# Fitting an antibody to a FeoA domain

How do you grip a surface where greasy side chains sit right beside positive charges and polar amides? Covering hydrophobic groups is usually rewarded, but every polar group that loses its water needs a new partner. That is the problem posed by our site on a FeoA domain from Eubacteriales.

Here is the target: MPLNLADKNKIYIIQRIVGNKDMVHRLQSLGFVVGSKISVLSEINENYVVVIKDIKIGLAKEYVKRIIVA

And here is our starting antibody Fv: VH: EVQLVQSGAEVKKPGASVKVSCKASGYTFTYFVIHWVRQAPGQGLEWIGGIFPLNGLTKYRQKFQGRVTMTADTSTSTVYMELSSLRSEDTAVYYCARYTQVQSGGYTGWIGMVWGQGTLVTVSS VL: DVQVTQSPSSLSASVGDRVTITCRSSQSDDDDDDDYILSWYLHKPGKAPQLLIYEDSPPASGVPDRFSGSGSGTDFTLTISSLQPEDFATYYCMQEDYYPFTFGQGTKVEIK

Co-folded model of the target and the binder:
Amino acid sequence: MPLNLADKNKIYIIQRIVGNKDMVHRLQSLGFVVGSKISVLSEINENYVVVIKDIKIGLAKEYVKRIIVA
Amino acid sequence: EVQLVQSGAEVKKPGASVKVSCKASGYTFTYFVIHWVRQAPGQGLEWIGGIFPLNGLTKYRQKFQGRVTMTADTSTSTVYMELSSLRSEDTAVYYCARYTQVQSGGYTGWIGMVWGQGTLVTVSS
Amino acid sequence: DVQVTQSPSSLSASVGDRVTITCRSSQSDDDDDDDYILSWYLHKPGKAPQLLIYEDSPPASGVPDRFSGSGSGTDFTLTISSLQPEDFATYYCMQEDYYPFTFGQGTKVEIK
């Protein structure tokens, strides 16, 4: 399930990161890696605040939809 | 090293059920979805469904709804796929599989799969 | 479900030939373009499928560089630049953008 469709304040596990090489590399450089726990705190105007490794990161929907969780 | 090891071949009669096991090792078992795929003789590959062992959530292809049940045993790191009301067209090799994201050519984002060795299920009168 | 169609369903070729196999995915109604994952697998009877390439990446570890992938939108191509005796097998593409993942029907590459 793409992360933008996930319930807020629920912990998911990253299954894979999808997209072109540049997008995948950028997400992995920010710490979004397979097997990590992730949650969505809020969404306003297609901008998401996500939590990974206890760090809050702001991401646009374009990036959030590339994070596949279960 | 991620490994998936399946149970041995089975011979069943029409109308019976079969339960195939898939024992996982080399990773955090509960964190990754296990998928089931089959190939009948002379046919292509067919996705059956998947299970997320952390919460037991399952998704099945529509054609298998009502005949397939997937379960996970976290104490043994094993997934089970049970197919009931067997028919001759269910004769196939059944595989469990898990997504990976692997490194190739200096890039760490490549997606692929690790497969179990396969389990032949034969349904015959 | 997203459908995946391979072409051709079979082909006959000689060692040294350039072989091209195509894969086309159906479009979903919610098309967020360029977010496709399509992998190519080699399958021989009695063995598990082997990953060759995903999208236009370099080949997977242990796969010869005669294998290359390309693709745009819903259309993807696997190319074998110079066919070798060990390459006679059935080739599958697999789409993974949406639940569930979907295989093409396969392309059998046979010796002429």

I label the antibody's heavy-chain residues HC and its light-chain residues LC, numbering each chain sequentially rather than by an antibody convention. Every structure and outcome here is a computer prediction, with nothing measured at the bench. Each mutant is built on, and compared with, the best design so far, which I call the baseline.

## HC Phe32 to Ile

Modelled in complex with the target, the HC Phe32 to Ile mutant appears to be a far weaker binder. In CDR-H1, the phenylalanine rests against target Val34, and with isoleucine the antibody cannot be placed reliably. Hydrophobicity alone seems insufficient, and the flat ring may also support the loop.

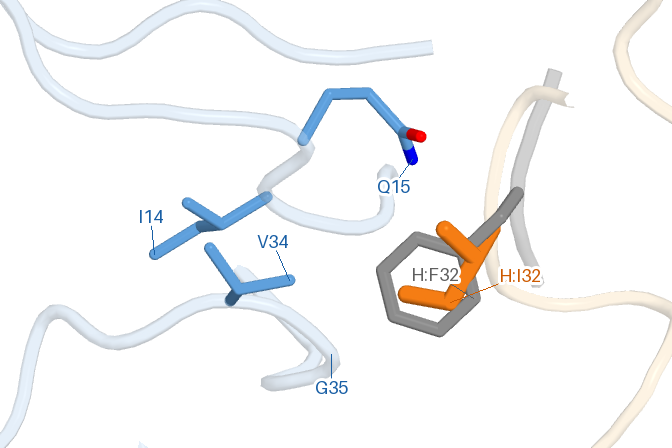
HC Phe32 to Ile, with the old side chain gray, the new one orange, and target Ile14, Gln15, Val34 and Gly35 blue. Here and below, any dashes link polar atoms that lie close in one sampled model; some don't hold up in repeat predictions, and the text doesn't count them.

## HC Gly109 to Pro

Benchmarked against the baseline, HC Gly109 to Pro ranks higher for predicted binding. This CDR-H3 glycine only grazes target Val24 and Gln28, whereas proline settles against the target helix at Val24 and His25. Backbone hydrogen bonds also appear from HC Val102 and Ser104 to target Gln28, and from HC Tyr107 to target His25. Proline plausibly stiffens the loop while adding nonpolar surface. We carry it forward.

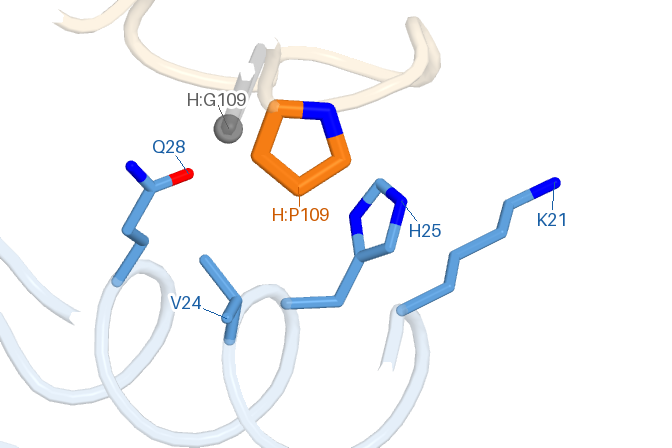
HC Gly109 to Pro, beside target Lys21, Val24, His25 and Gln28.

## HC Tyr31 to Asp

Computationally, the antibody carrying HC Tyr31 to Asp binds far less favorably than the baseline. The CDR-H1 tyrosine lies across target Ile13 and Gly35. Aspartate keeps the Ile13 contact and the backbone hydrogen bond to target Gln15, but misses Gly35, and CDR-H3 loses contacts with target Gln28 and Val33. A short, charged group is probably a poor cover for this nonpolar patch.

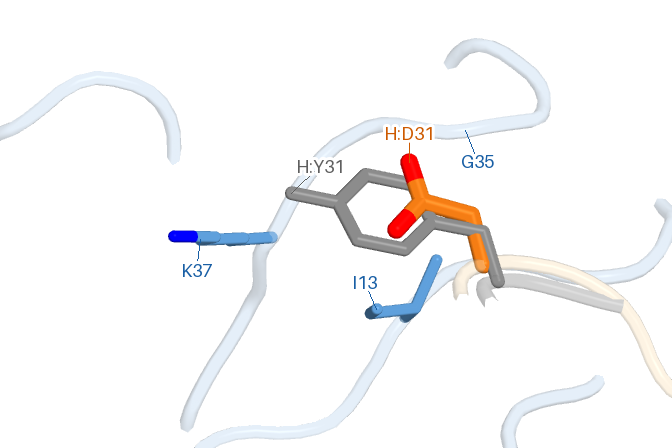
HC Tyr31 to Asp, with target Ile13, Gly35 and Lys37.

## HC Val33 to Ala

With HC Val33 to Ala, predicted affinity falls sharply. This CDR-H1 valine bonds to target Gln15 through its backbone, which alanine could also do, yet no dependable bound arrangement emerges. The contact alone doesn't explain that; perhaps the branched side chain holds the backbone in position.

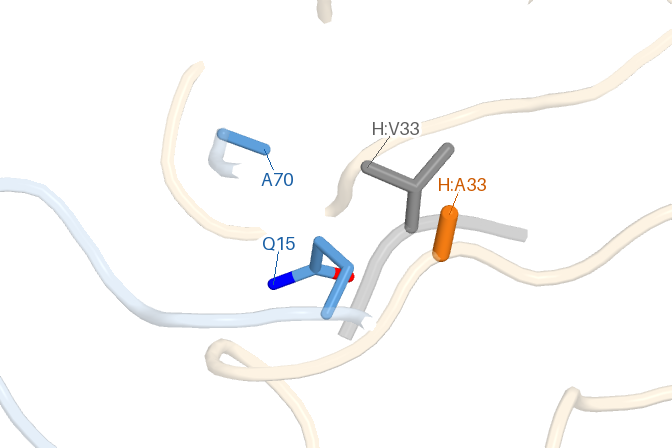
HC Val33 to Ala, near target Gln15 and Ala70.

## HC Tyr31 to Trp

From what the model says, HC Tyr31 to Trp likely diminishes binding a great deal. Like aspartate, tryptophan retains target Ile13 and Gln15 but loses Gly35. HC Phe32 also comes away from target Gly35, and some CDR-H3 bonds to the helix disappear. Since both a smaller and a larger residue fare badly, I infer that tyrosine's particular fit matters.

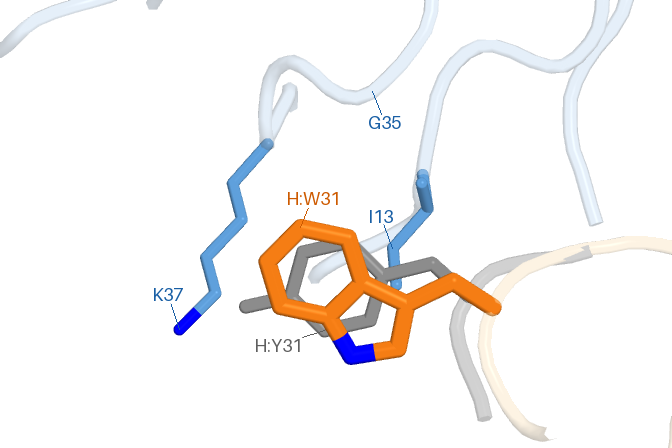
HC Tyr31 to Trp, with target Ile13, Gly35 and Lys37.

## HC Phe52 to Leu

The HC Phe52 to Leu mutant, modelled with the target, is seemingly a weaker binder. The CDR-H2 ring spans target Ile13 and Ala70, while leucine reaches only Ala70. A salt bridge from LC Asp34 to target Lys65 also goes. Leucine may simply be too small to cover both strand residues.

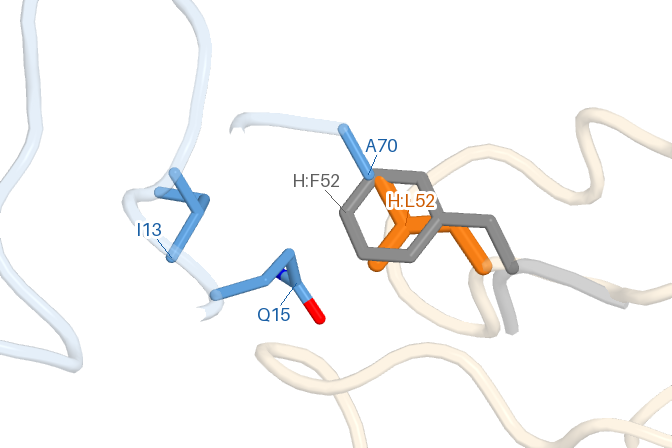
HC Phe52 to Leu, alongside target Ile13, Gln15 and Ala70.

## HC Val33 to Ile

Set against the baseline, HC Val33 to Ile ranks lower for predicted binding. Isoleucine keeps the backbone bond and adds packing against target Gln15 and Ala70. However, HC Tyr107 and Pro109 let go of target His25, and the salt bridge to target Lys65 passes from LC Asp34 to LC Asp35. Recall alanine at this position: valine's size seems to suit it, with extra bulk perhaps shifting the wider interface.

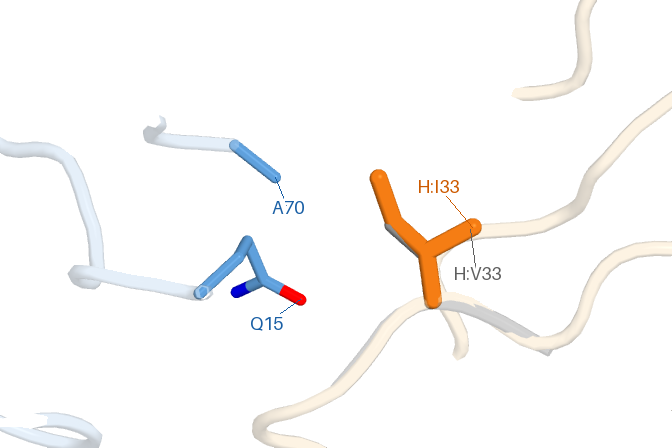
HC Val33 to Ile, near target Gln15 and Ala70.

## LC Glu96 to Asp

In the computation, the LC Glu96 to Asp mutant binds less favorably than the baseline. The shorter CDR-L3 acid preserves the salt bridge to target Arg16 and adds a backbone hydrogen bond to it. But LC Tyr54 loses its packing against that arginine, LC Ile37 leaves target Ile68, and HC Tyr107 loses its bond to target His25. In this setting, the shorter reach may disturb the surrounding fit.

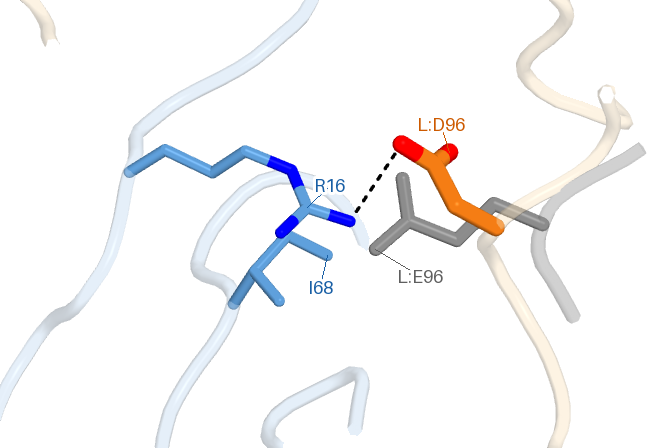
LC Glu96 to Asp, with target Arg16 and Ile68.

## LC Ser57 to Glu

The predicted affinity of the LC Ser57 to Glu mutant decreases. In CDR-L2, serine skims target Gly19 and Asn20; glutamate presses on the first and hydrogen-bonds to the backbone of the second. Meanwhile, CDR-H3 loses contacts with target Gln28 and Val33. The cause is uncertain, though the new bond may not repay the cost of taking water from a carboxylate.

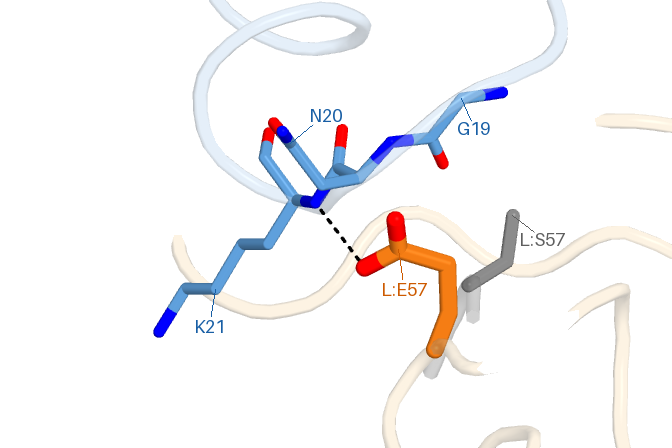
LC Ser57 to Glu, beside target Gly19, Asn20 and Lys21.

## LC Asp97 to Tyr

According to the model, LC Asp97 to Tyr likely enhances binding. This CDR-L3 aspartate has no lasting partner on the target. Tyrosine lies against target Pro2, Lys65 and Ile68 and hydrogen-bonds to the Lys65 backbone, a natural job for a ring tipped with a hydroxyl.

Its neighbors adjust. LC Asp35 takes over the bridge to target Lys65 from LC Asp34, LC Ile37 leaves target Ile68, and LC Glu96 trades its salt bridge with target Arg16 for a backbone bond. The newly covered surface apparently outweighs the losses, and LC Tyr97 joins HC Pro109 in the baseline.

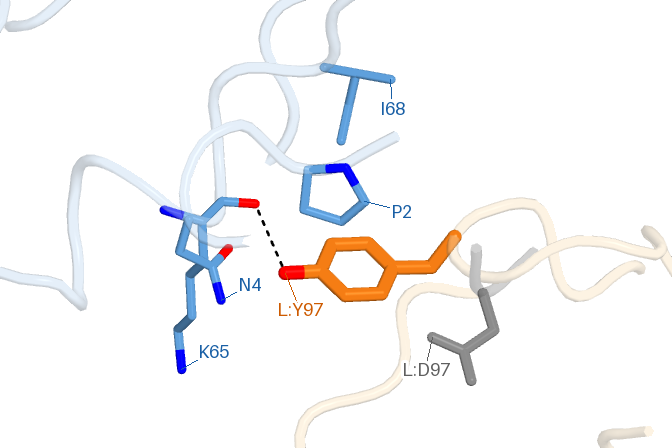
LC Asp97 to Tyr, among target Pro2, Asn4, Lys65 and Ile68.

## HC Leu57 to Asp and LC Glu96 to Asp

Modelled in the complex, the mutant combining HC Leu57 to Asp with LC Glu96 to Asp seems a stronger binder. The contacts don't tell us why. HC position 57, in CDR-H2, makes no consistent target contact either way, and LC position 96 keeps its backbone bond to target Arg16. LC Asp96 is unfavorable in the earlier mutant, but that one lacks LC Tyr97, so we cannot credit either substitution alone. Both go forward.

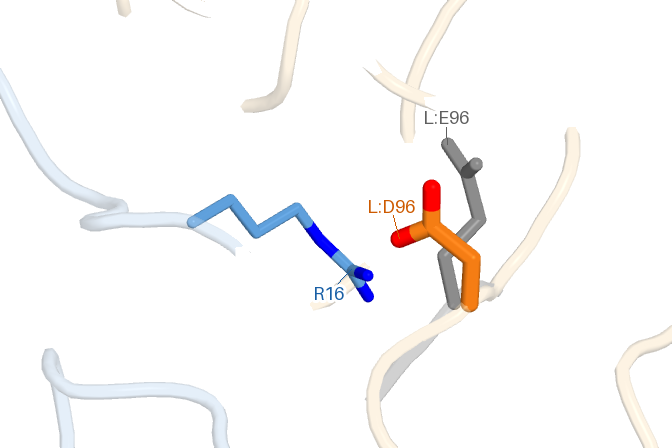
LC Glu96 to Asp, shown with target Arg16.

## HC Ser104 to Gln

Compared with this new baseline, HC Ser104 to Gln ranks about equally for predicted binding. The CDR-H3 serine's backbone bond to target Gln28 gives way to a glancing touch, suggesting that this bond is dispensable. We keep serine.

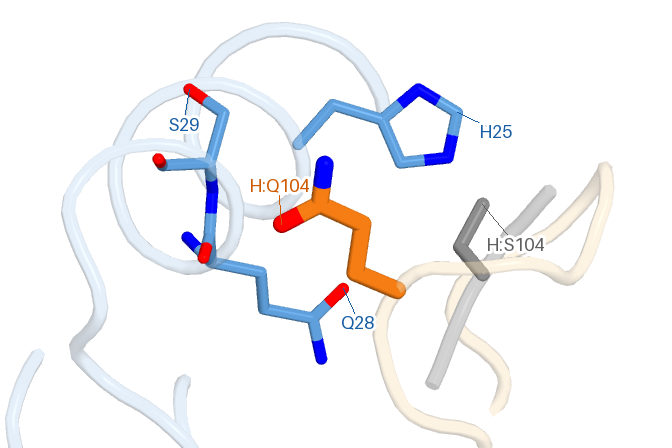
HC Ser104 to Gln, near target His25, Gln28 and Ser29.

## HC Gln101 to Leu

Computationally, the antibody with HC Gln101 to Leu binds less well than the baseline. This CDR-H3 glutamine nestles against target Ile17 and Val34 and hydrogen-bonds to the Ile17 backbone. Leucine retains only Val34, and elsewhere the loop loses contacts with target Gln28 and Val24. Even between hydrophobic side chains, the target's backbone appears to need a polar partner, which leucine cannot supply.

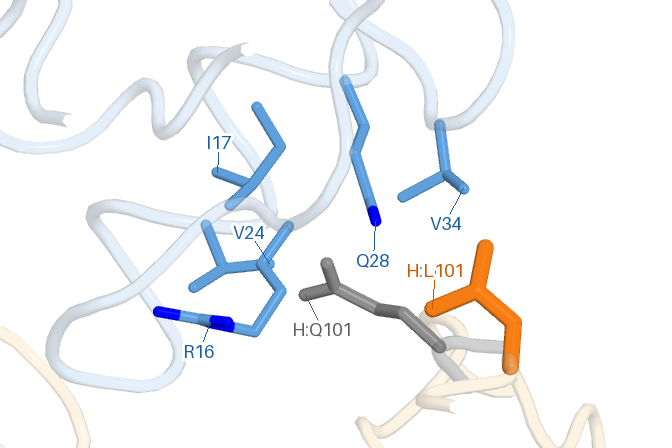
HC Gln101 to Leu, among target Arg16, Ile17, Val24, Gln28 and Val34.

## LC Ser57 to Gly

Predicted affinity is essentially maintained with LC Ser57 to Gly. The faint contact with target Gly19 vanishes, as do the backbone bonds from HC Val102 and Ser104 to target Gln28. Notice that glutamate at this position loses those bonds too, so their loss alone is unlikely to explain its result. Serine stays.

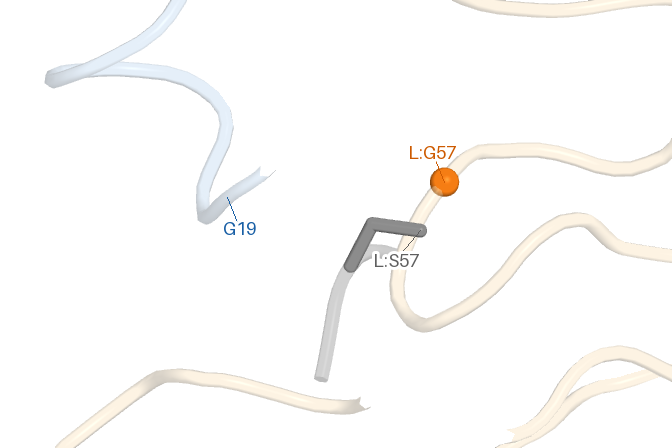
LC Ser57 to Gly, next to target Gly19.

## LC Tyr54 to Gly and LC Glu55 to Thr

The model suggests that LC Tyr54 to Gly with LC Glu55 to Thr likely diminishes binding. The framework tyrosine hydrogen-bonds to target Arg16 and leans on Val18, while the CDR-L2 glutamate brushes target Val18, Gly19 and Arg66. Neither replacement stays in contact. LC Tyr36 picks up target Val18, Lys65 and Arg66, but the salt bridge to target Lys65 and the bonds to target Gln28 are lost. The missing ring is a plausible cause, though this mutant cannot separate the substitutions.

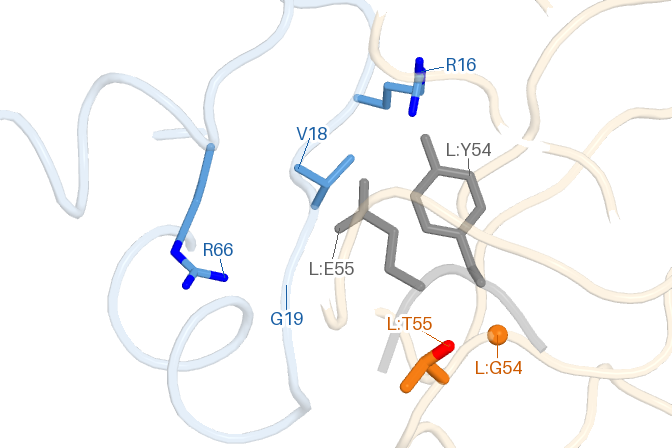
LC Tyr54 to Gly and LC Glu55 to Thr, with target Arg16, Val18, Gly19 and Arg66.

## HC Gln103 to Asn

The HC Gln103 to Asn mutant, modelled on the target, is seemingly no different as a binder. The shorter CDR-H3 amide still rests on target Val33 and gains a hydrogen bond to the Val34 backbone, while HC Gln101 adds contact with target Arg16. The new bond may merely replace one with water. The baseline is unchanged.

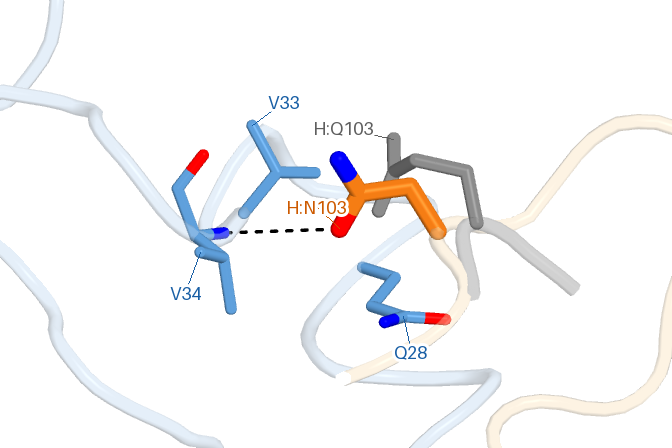
HC Gln103 to Asn, beside target Gln28, Val33 and Val34.

## LC Asp35 to Gln

Benchmarked against the baseline, LC Asp35 to Gln comes out about level for predicted binding. The CDR-L1 aspartate packs and pairs charges with target Lys65, whereas glutamine hardly reaches target Lys65 and Arg66. This salt bridge seems to contribute little, as is common where water competes. Aspartate remains.

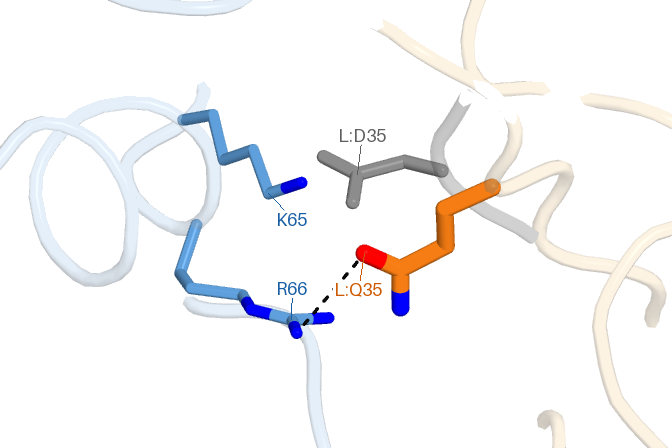
LC Asp35 to Gln, near target Lys65 and Arg66.

## HC Pro109 to Ile

By computation, the HC Pro109 to Ile mutant binds far less favorably than the baseline. Proline now sits against target Lys21 and Val24, and isoleucine holds on to neither. HC Gln101 also loses its bond to target Ile17, and HC Tyr31 and Phe32 lift off target Gly35. With both glycine and isoleucine faring worse, proline's advantage probably lies in the loop shape it imposes.

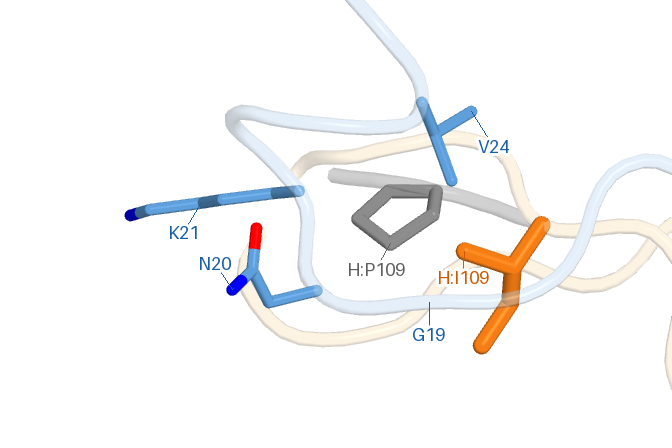
HC Pro109 to Ile, with target Gly19, Asn20, Lys21 and Val24.

## The design with HC Asp57, HC Pro109, LC Asp96 and LC Tyr97

Our best design carries HC Leu57 to Asp, HC Gly109 to Pro, LC Glu96 to Asp and LC Asp97 to Tyr. It is predicted to bind far better than the starting antibody, and its interface is modelled with confidence.

Here is its sequence: VH: EVQLVQSGAEVKKPGASVKVSCKASGYTFTYFVIHWVRQAPGQGLEWIGGIFPLNGDTKYRQKFQGRVTMTADTSTSTVYMELSSLRSEDTAVYYCARYTQVQSGGYTPWIGMVWGQGTLVTVSS VL: DVQVTQSPSSLSASVGDRVTITCRSSQSDDDDDDDYILSWYLHKPGKAPQLLIYEDSPPASGVPDRFSGSGSGTDFTLTISSLQPEDFATYYCMQDYYYPFTFGQGTKVEIK

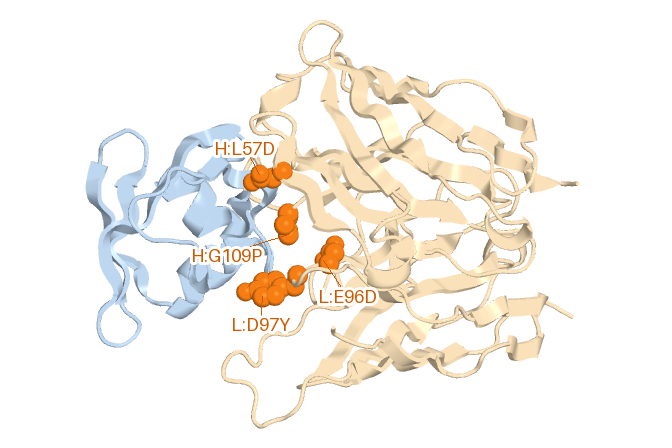
The whole final complex, with the target pale blue, the antibody pale orange, and side chains that differ from the start as orange spheres.

So what does this target want? Along its strands, the predictions favor closely fitted aromatics: HC Tyr31, Phe32 and Phe52 over target Ile13, Val34, Gly35 and Ala70. They favor valine at HC position 33, presenting its backbone to target Gln15, and the amide of HC Gln101 facing the backbone of target Ile17. Against the helix, they favor proline at HC position 109. On the light chain, they favor LC Tyr97, which combines packing with a bond to the target's backbone, and keeping LC Tyr54 and Glu55 near target Val18. HC Asp57 and LC Asp96 are supported only as a pair, in the presence of LC Tyr97.

The predictions argue against resizing the fitted heavy-chain residues, replacing HC Gln101 with a hydrocarbon side chain, or putting an acid at HC position 31 or LC position 57. They are largely indifferent to the polar swaps at HC positions 103 and 104 and LC position 35. Above all, they favor side chains whose shape suits the site and leaves the central contacts in place.